User: What surface does this 68-residue minibinder cover on its target, the UDP-N-acetylglucosamine--peptide N-acetylglucosaminyltransferase SPINDLY from Salvia splendens?

Target segment: MYQKALKADPTYKLAAECLAIVLTDLGTSLKLAGNTQEGIQKYYEAVKIDPHYDPAYYNLGVVYSEMMQYDTTLNCYEKAAIERPMYVEAYCNMGVIYKNRGDLESAIAYV

Starting binder: SLSAIVLELMETYSAEEIREIFKRAMKAVKELVKENGLDDDPLVQELVKKLEKRIDTQLEKVEAVFAQ

This is the structural model for those sequences.
Amino acid sequence: MYQKALKADPTYKLAAECLAIVLTDLGTSLKLAGNTQEGIQKYYEAVKIDPHYDPAYYNLGVVYSEMMQYDTTLNCYEKAAIERPMYVEAYCNMGVIYKNRGDLESAIAYV
Amino acid sequence: SLSAIVLELMETYSAEEIREIFKRAMKAVKELVKENGLDDDPLVQELVKKLEKRIDTQLEKVEAVFAQ
Repeated sequence: MYQKALKADPTYKLAAECLAIVLTDLGTSLKLAGNTQEGIQKYYEAVKIDPHYDPAYYNLGVVYSEMMQYDTTLNCYEKAAIERPMYVEAYCNMGVIYKNRGDLESAIAYV
Repeated sequence: SLSAIVLELMETYSAEEIREIFKRAMKAVKELVKENGLDDDPLVQELVKKLEKRIDTQLEKVEAVFAQ
């Protein structure tokens, strides 16, 4: 199987992005309906299909922040920021977490 | 992002070719949704419809640029 060549195909690349969009939006709808773990699973499915799909990483950060799992939150936001330079929302949320921990050097770096 | 993919495609493909690429991609998405048993879920149907509208908007912008 020529998986690398298939992934270079513009139809495949676009389909992966489109499916990641659908899965991420489904994940958010599930989370809002109270099905948080199913929502998280959909976000992970989205990044499995498209590893560069930054909104899914960001949304994972949001849901883990709501669960007060801040180390995981920071990891997710960092991944989102790697995929989207100048991801202002991710950097701002990371800054707030670092500020609340008293790590002012890290907090200033993201403001 | 979808817009970044569109801009990259415009470096290589005509507006007609880009429209065909999107058509094939959406067909693949709908087949995957069906394979996963999600095609009957009204929420999934609405999300796919919203995606198609976003794609149509992107294609209109592409066609307008190429017409200049």

Advisor: It covers a helical surface from target P10 to S29, where the nonpolar L14, A15, C18, L19 and L26 lie beside the charged K13, E17 and D25. Binder helix 1 meets target K13, L14 and E17, helix 2 runs from P10 to L19, and helix 3 from C18 to S29. All structures and outcomes here are computed, so each verdict reflects a prediction and not a measurement.

User: What happens with I to Y at position 21 and R to F at position 54 of the binder?

Advisor: The pair is predicted to be very harmful. Binder I21 originally rests on target P10, while R54 grazes the target's own I21. The mutant has no reliable placement, so contacts cannot show which ring is responsible. The starting design remains the current lead.

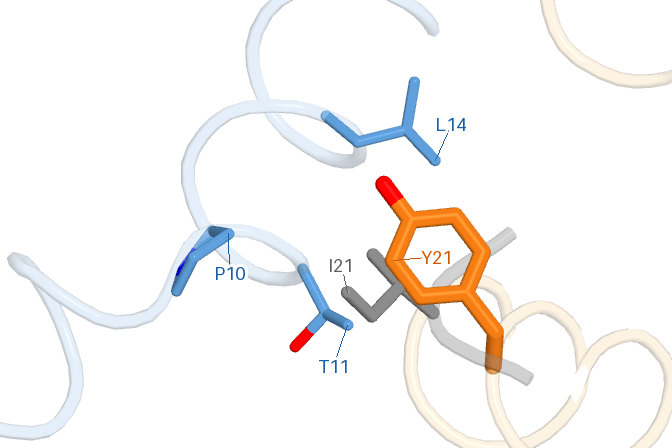
I to Y at position 21 near target P10, T11 and L14, with the old side chain gray, the new one orange and target residues blue. The close-ups each come from a single predicted structure, whose polar contacts are dashed; the text counts only contacts that most of the models share.

User: And L to Y at position 2 with L to F at position 51?

Advisor: This design is predicted to bind more weakly and is dropped. In the current lead, the backbone of L2 hydrogen-bonds to target E17, and L51 lies against target C18 and I21. Where the mutant sits is uncertain, leaving the cause open.

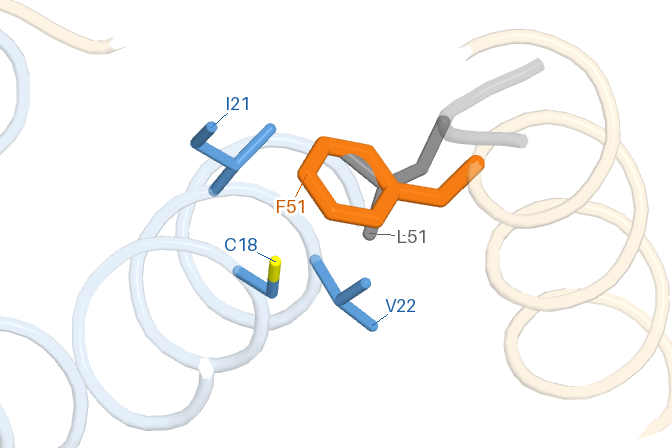
L to F at position 51, beside target C18, I21 and V22.

User: What about V to L at position 44 and L to W at position 51?

Advisor: They are predicted to be harmless, but bring no gain and are not kept. L44 adds target L23 to its contact with L26, and W51 adds target V22 to C18 and I21. The binder shifts, gaining helix 2 contacts but losing the bond to target E17, the salt bridge from E8 to target K13, and A25's contact with target A15. These changes may cancel out.

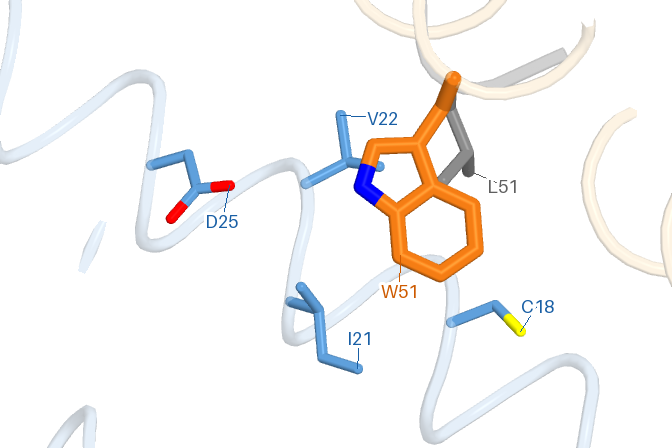
L to W at position 51 near target C18, I21, V22 and D25, with the old binder overlaid on the new pose.

User: How do A to E at position 25 and M to F at position 26 fare?

Advisor: The design is predicted to bind far more weakly, with no dependable pose. A25 nestles against target L14 and A15, whereas M26 has no lasting contact. A larger, charged glutamate plausibly fits that nonpolar spot badly, though F26 could contribute.

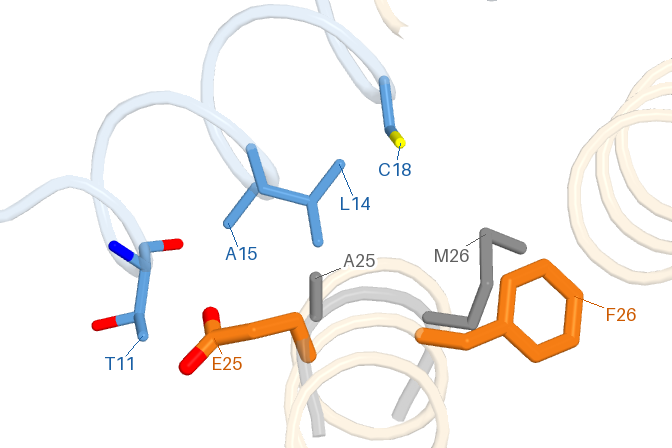
A to E at position 25 and M to F at position 26, with target T11, L14, A15 and C18.

User: What of L to R at position 2 and Y to I at position 13?

Advisor: Together they are predicted to be very harmful. L2 normally bonds to target E17, and the loop residue Y13 covers target P10. Aromatic rings often stack well on proline, so losing one may matter, but the mutant cannot be placed reliably and neither mutation is isolated.

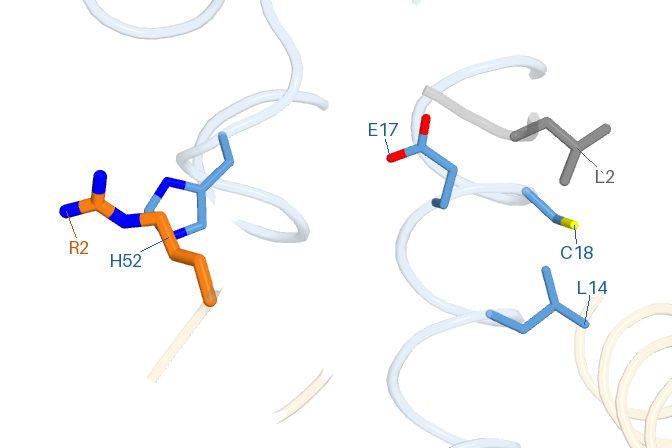
L to R at position 2, overlaid on the earlier pose near target L14, E17, C18 and H52.

User: And K to R at position 23 alone?

Advisor: It is predicted to be harmless and is not adopted. Neither side chain holds a contact with the target. Elsewhere, L43 gains target L26, while L2 loses its bond to target E17.

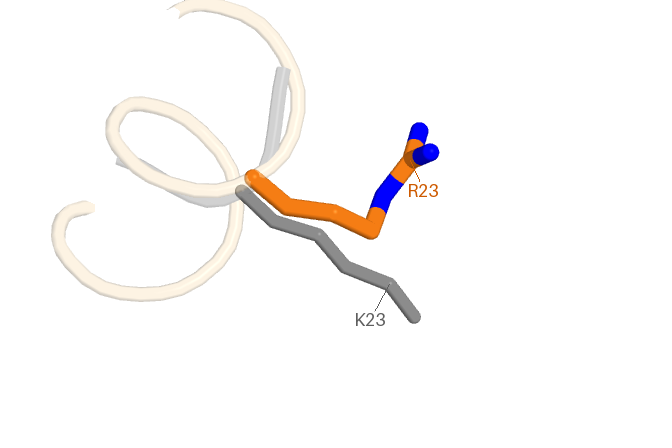
K to R at position 23, with no target residue near enough to draw.

User: What about I to H at position 5 with A to Y at position 25?

Advisor: This design is predicted to bind much more weakly. I5 originally lies across target K13, L14 and E17, and A25 against L14 and A15. Tyrosine may overfill the space alanine occupies, but there is no trustworthy pose, and histidine may share the blame.

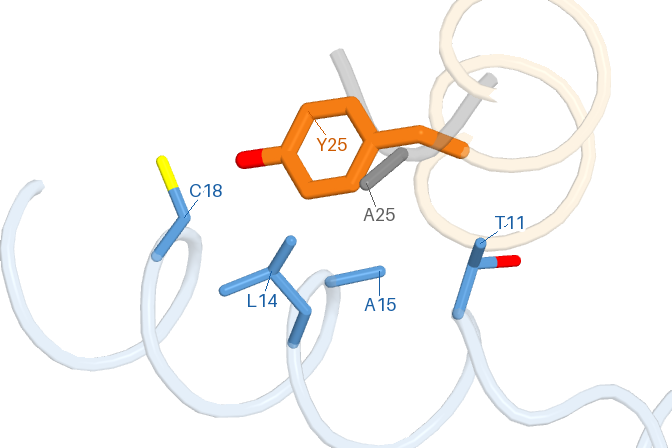
A to Y at position 25, facing target T11, L14, A15 and C18.

User: How about I to S at position 5 and L to M at position 9?

Advisor: These are predicted to be helpful, and the design becomes the current lead. S5 replaces isoleucine's packing with a hydrogen bond to target E17, and position 9 goes from brushing target P10 to brushing L14. A small hydroxyl may suit this charged edge better, although the gain belongs to the pair.

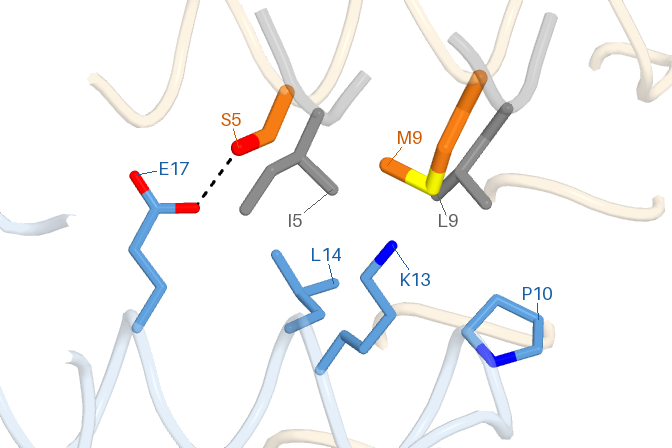
I to S at position 5 and L to M at position 9, with target P10, K13, L14 and E17.

User: What does I to L at position 55 do?

Advisor: The design is predicted to bind more tightly, so L55 is carried forward. Isoleucine only skims target C18, whereas leucine settles against it, and M9 now rests on target L14. Since the two residues are the same size, shape is the likely reason: leucine branches farther from the backbone and also suits helices better.

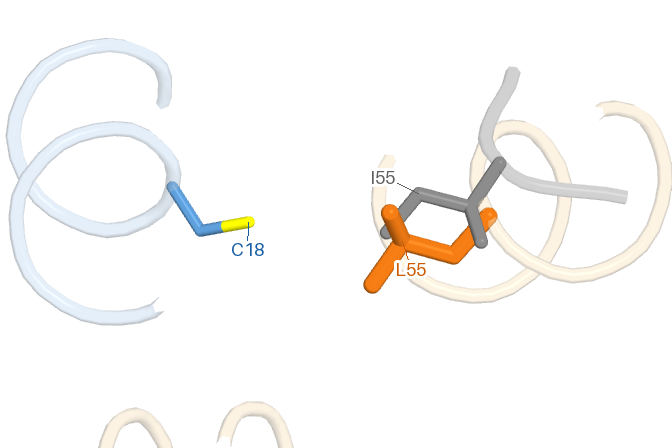
I to L at position 55, next to target C18.

User: And L to V at position 2?

Advisor: That is predicted to be harmful, and L2 stays. The backbone bond to target E17 disappears, leaving valine faintly touching target L14, E17 and I21. Binder V48 and L51 also lose target V22. Branching close to the backbone may disturb how the start of helix 1 sits.

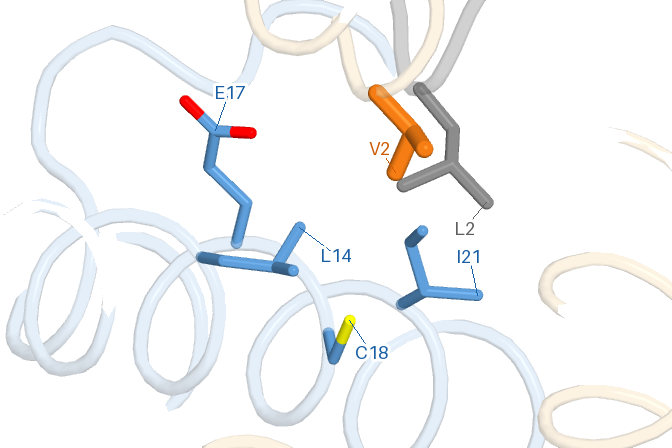
L to V at position 2, near target L14, E17, C18 and I21.

User: What happens with S to F at position 5 and A to R at position 25?

Advisor: The combination is predicted to be very harmful and has no reliable pose. Phenylalanine lacks the hydroxyl with which serine can bond to target E17, and arginine brings bulk and charge to where alanine meets target L14 and A15. Either could explain the loss.

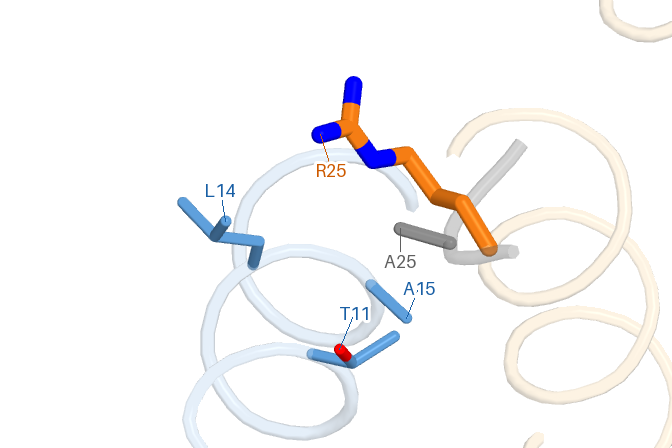
A to R at position 25, facing target T11, L14 and A15.

User: What about L to M at position 2 with L to N at position 55?

Advisor: Predicted binding is about unchanged, and the current lead stands. M2 loses the bond to target E17, and polar N55 only grazes target C18. Meanwhile, E8 forms a salt bridge with target K13 and R54 leans on target I21, which may compensate.

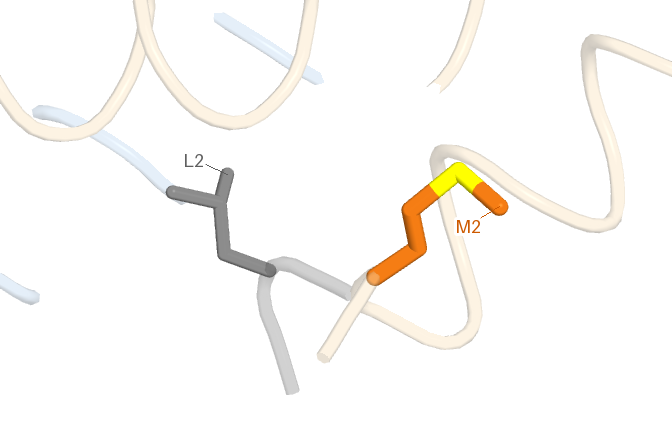
L to M at position 2, with the old binder overlaid on the new pose and no target residue near enough to draw.

User: And L to M at position 32 with N to M at position 36?

Advisor: This design is predicted to bind more tightly and takes over as the current lead. M32 keeps leucine's contact with target L19, while M36 reaches target L23, where asparagine had no steady partner. Binder L38 gains target L26, though L51 loses target I21 and V22. Wider nonpolar coverage probably helps, but neither methionine is tested alone.

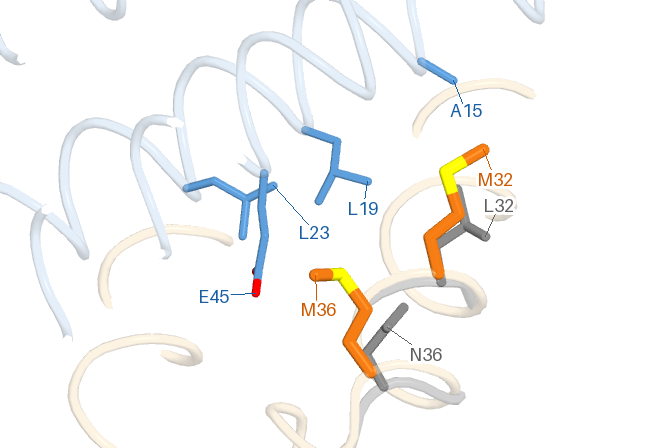
L to M at position 32 and N to M at position 36, with target A15, L19, L23 and E45.

User: What does T to G at position 57 do?

Advisor: It is predicted to be harmless, without earning a place in the current lead. Neither residue engages the target, which probably explains the indifference.

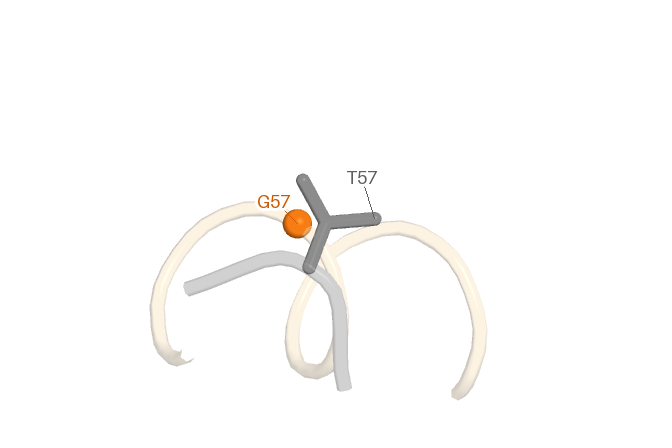
T to G at position 57, with no target residue near enough to draw.

User: How do V to H at position 33 and L to A at position 55 fare?

Advisor: They are predicted to be harmful and are set aside. H33 lies against target L19 and V22, where valine only brushed L19. However, A55 no longer reaches target C18, and M9 loses target L14. Binder M26 and V29 pick up C18, apparently without offsetting the shorter side chain at 55 or the polar ring at 33.

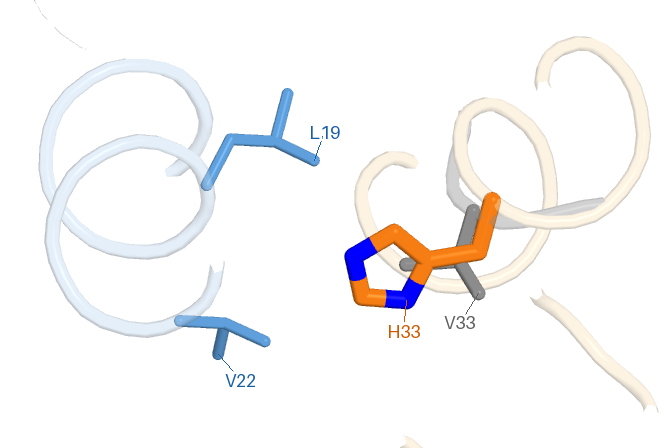
V to H at position 33, beside target L19 and V22.

User: What of A to I at position 28 and E to G at position 31?

Advisor: The design is predicted to bind about as well as the current lead, which stays. I28 turns a light touch on target A15 into packing against Y12 and A15, and R24 gains a hydrogen bond to target T11. Position 31 has no steady contact either way. The added contacts do not explain the flat result.

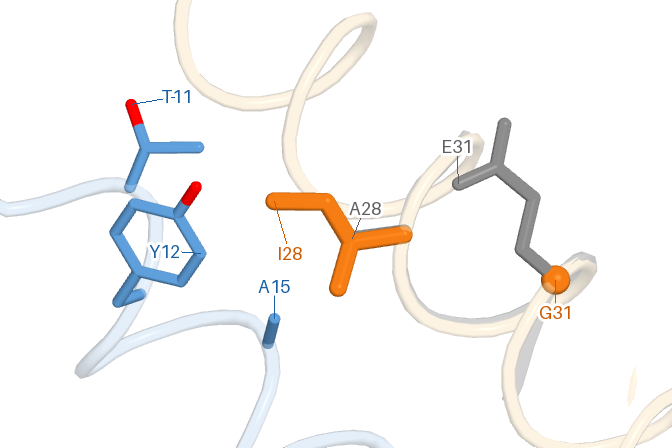
A to I at position 28 and E to G at position 31, near target T11, Y12 and A15.

User: And A to F at position 25 by itself?

Advisor: That single mutation is predicted to be very harmful. Alanine's fit against target L14 and A15 gives way to an uncertain pose. Phenylalanine is nonpolar too, so size is the likely problem, consistent with the designs carrying E, Y or R here.

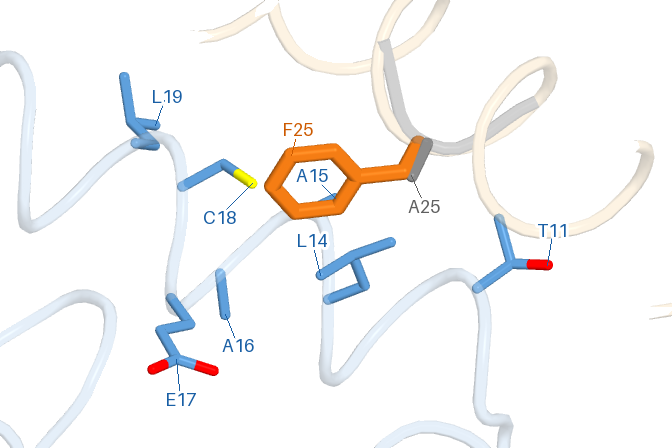
A to F at position 25, overlaid on the earlier pose near target T11, L14, A15 and C18.

User: What about F to R at position 22 and V to L at position 33?

Advisor: The pair is predicted to be harmless, and the current lead is retained. R22 barely reaches target L14, which phenylalanine covered, while L33 improves on valine's light contact by meeting target L19 and V22. Other contacts rearrange too, including L55 losing target C18, so gains may balance losses.

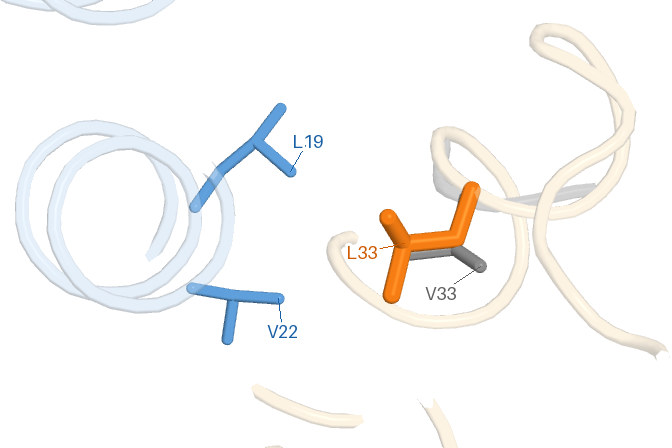
V to L at position 33, beside target L19 and V22.

User: And E to Y at position 8 with A to W at position 25?

Advisor: This design is predicted to bind far more weakly and cannot be placed with confidence. In the current lead, E8 only skims target K13, while A25 sits against target L14 and A15. Crowding by tryptophan is the likelier cause, though an effect of Y8 cannot be excluded.

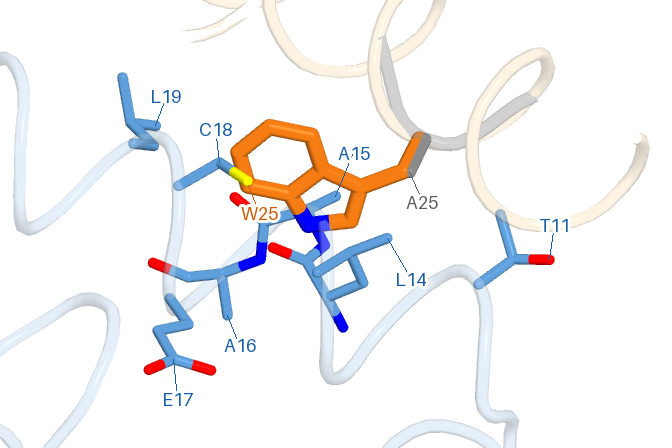
A to W at position 25, overlaid on the earlier pose near target T11, L14, A15 and C18.

User: Which design comes out best overall?

Advisor: It is the one carrying S5, M9, M32, M36 and L55: SLSASVLEMMETYSAEEIREIFKRAMKAVKEMVKEMGLDDDPLVQELVKKLEKRLDTQLEKVEAVFAQ

It is predicted to bind far more tightly than the start, with a confidently modelled interface.

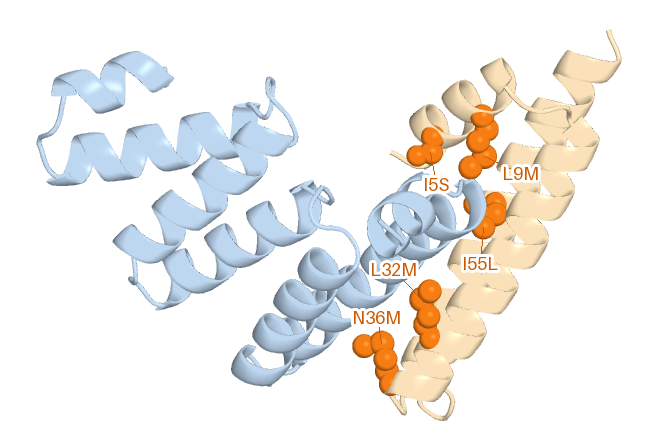
The final complex, with the target pale blue, the binder pale orange and side chains that differ from the start as orange spheres.

User: So what does this target want from a binder?

Advisor: The predictions favor a broad nonpolar face. Binder Y13 and I21 cover target P10, M9 and F22 meet target L14, and V29 meets target A15. Farther along, binder L38, L43, V44 and L47 gather around target L26, V48 meets target V22, and L51 meets target C18.

They also favor leucine over isoleucine at 55 against target C18, the flexible methionines at 32 and 36 together over target L19 and L23, and a small hydrogen-bonding serine at 5, paired with M9, facing target E17.

Above all, they favor a small alanine at 25 against target L14 and A15, since every design with a larger residue there is predicted to bind far more weakly. They disfavor valine at 2 and, less certainly because the mutations come in pairs, rings at 5, replacing Y13 or I21, and H33 with A55. Extra contacts alone do not ensure tighter predicted binding.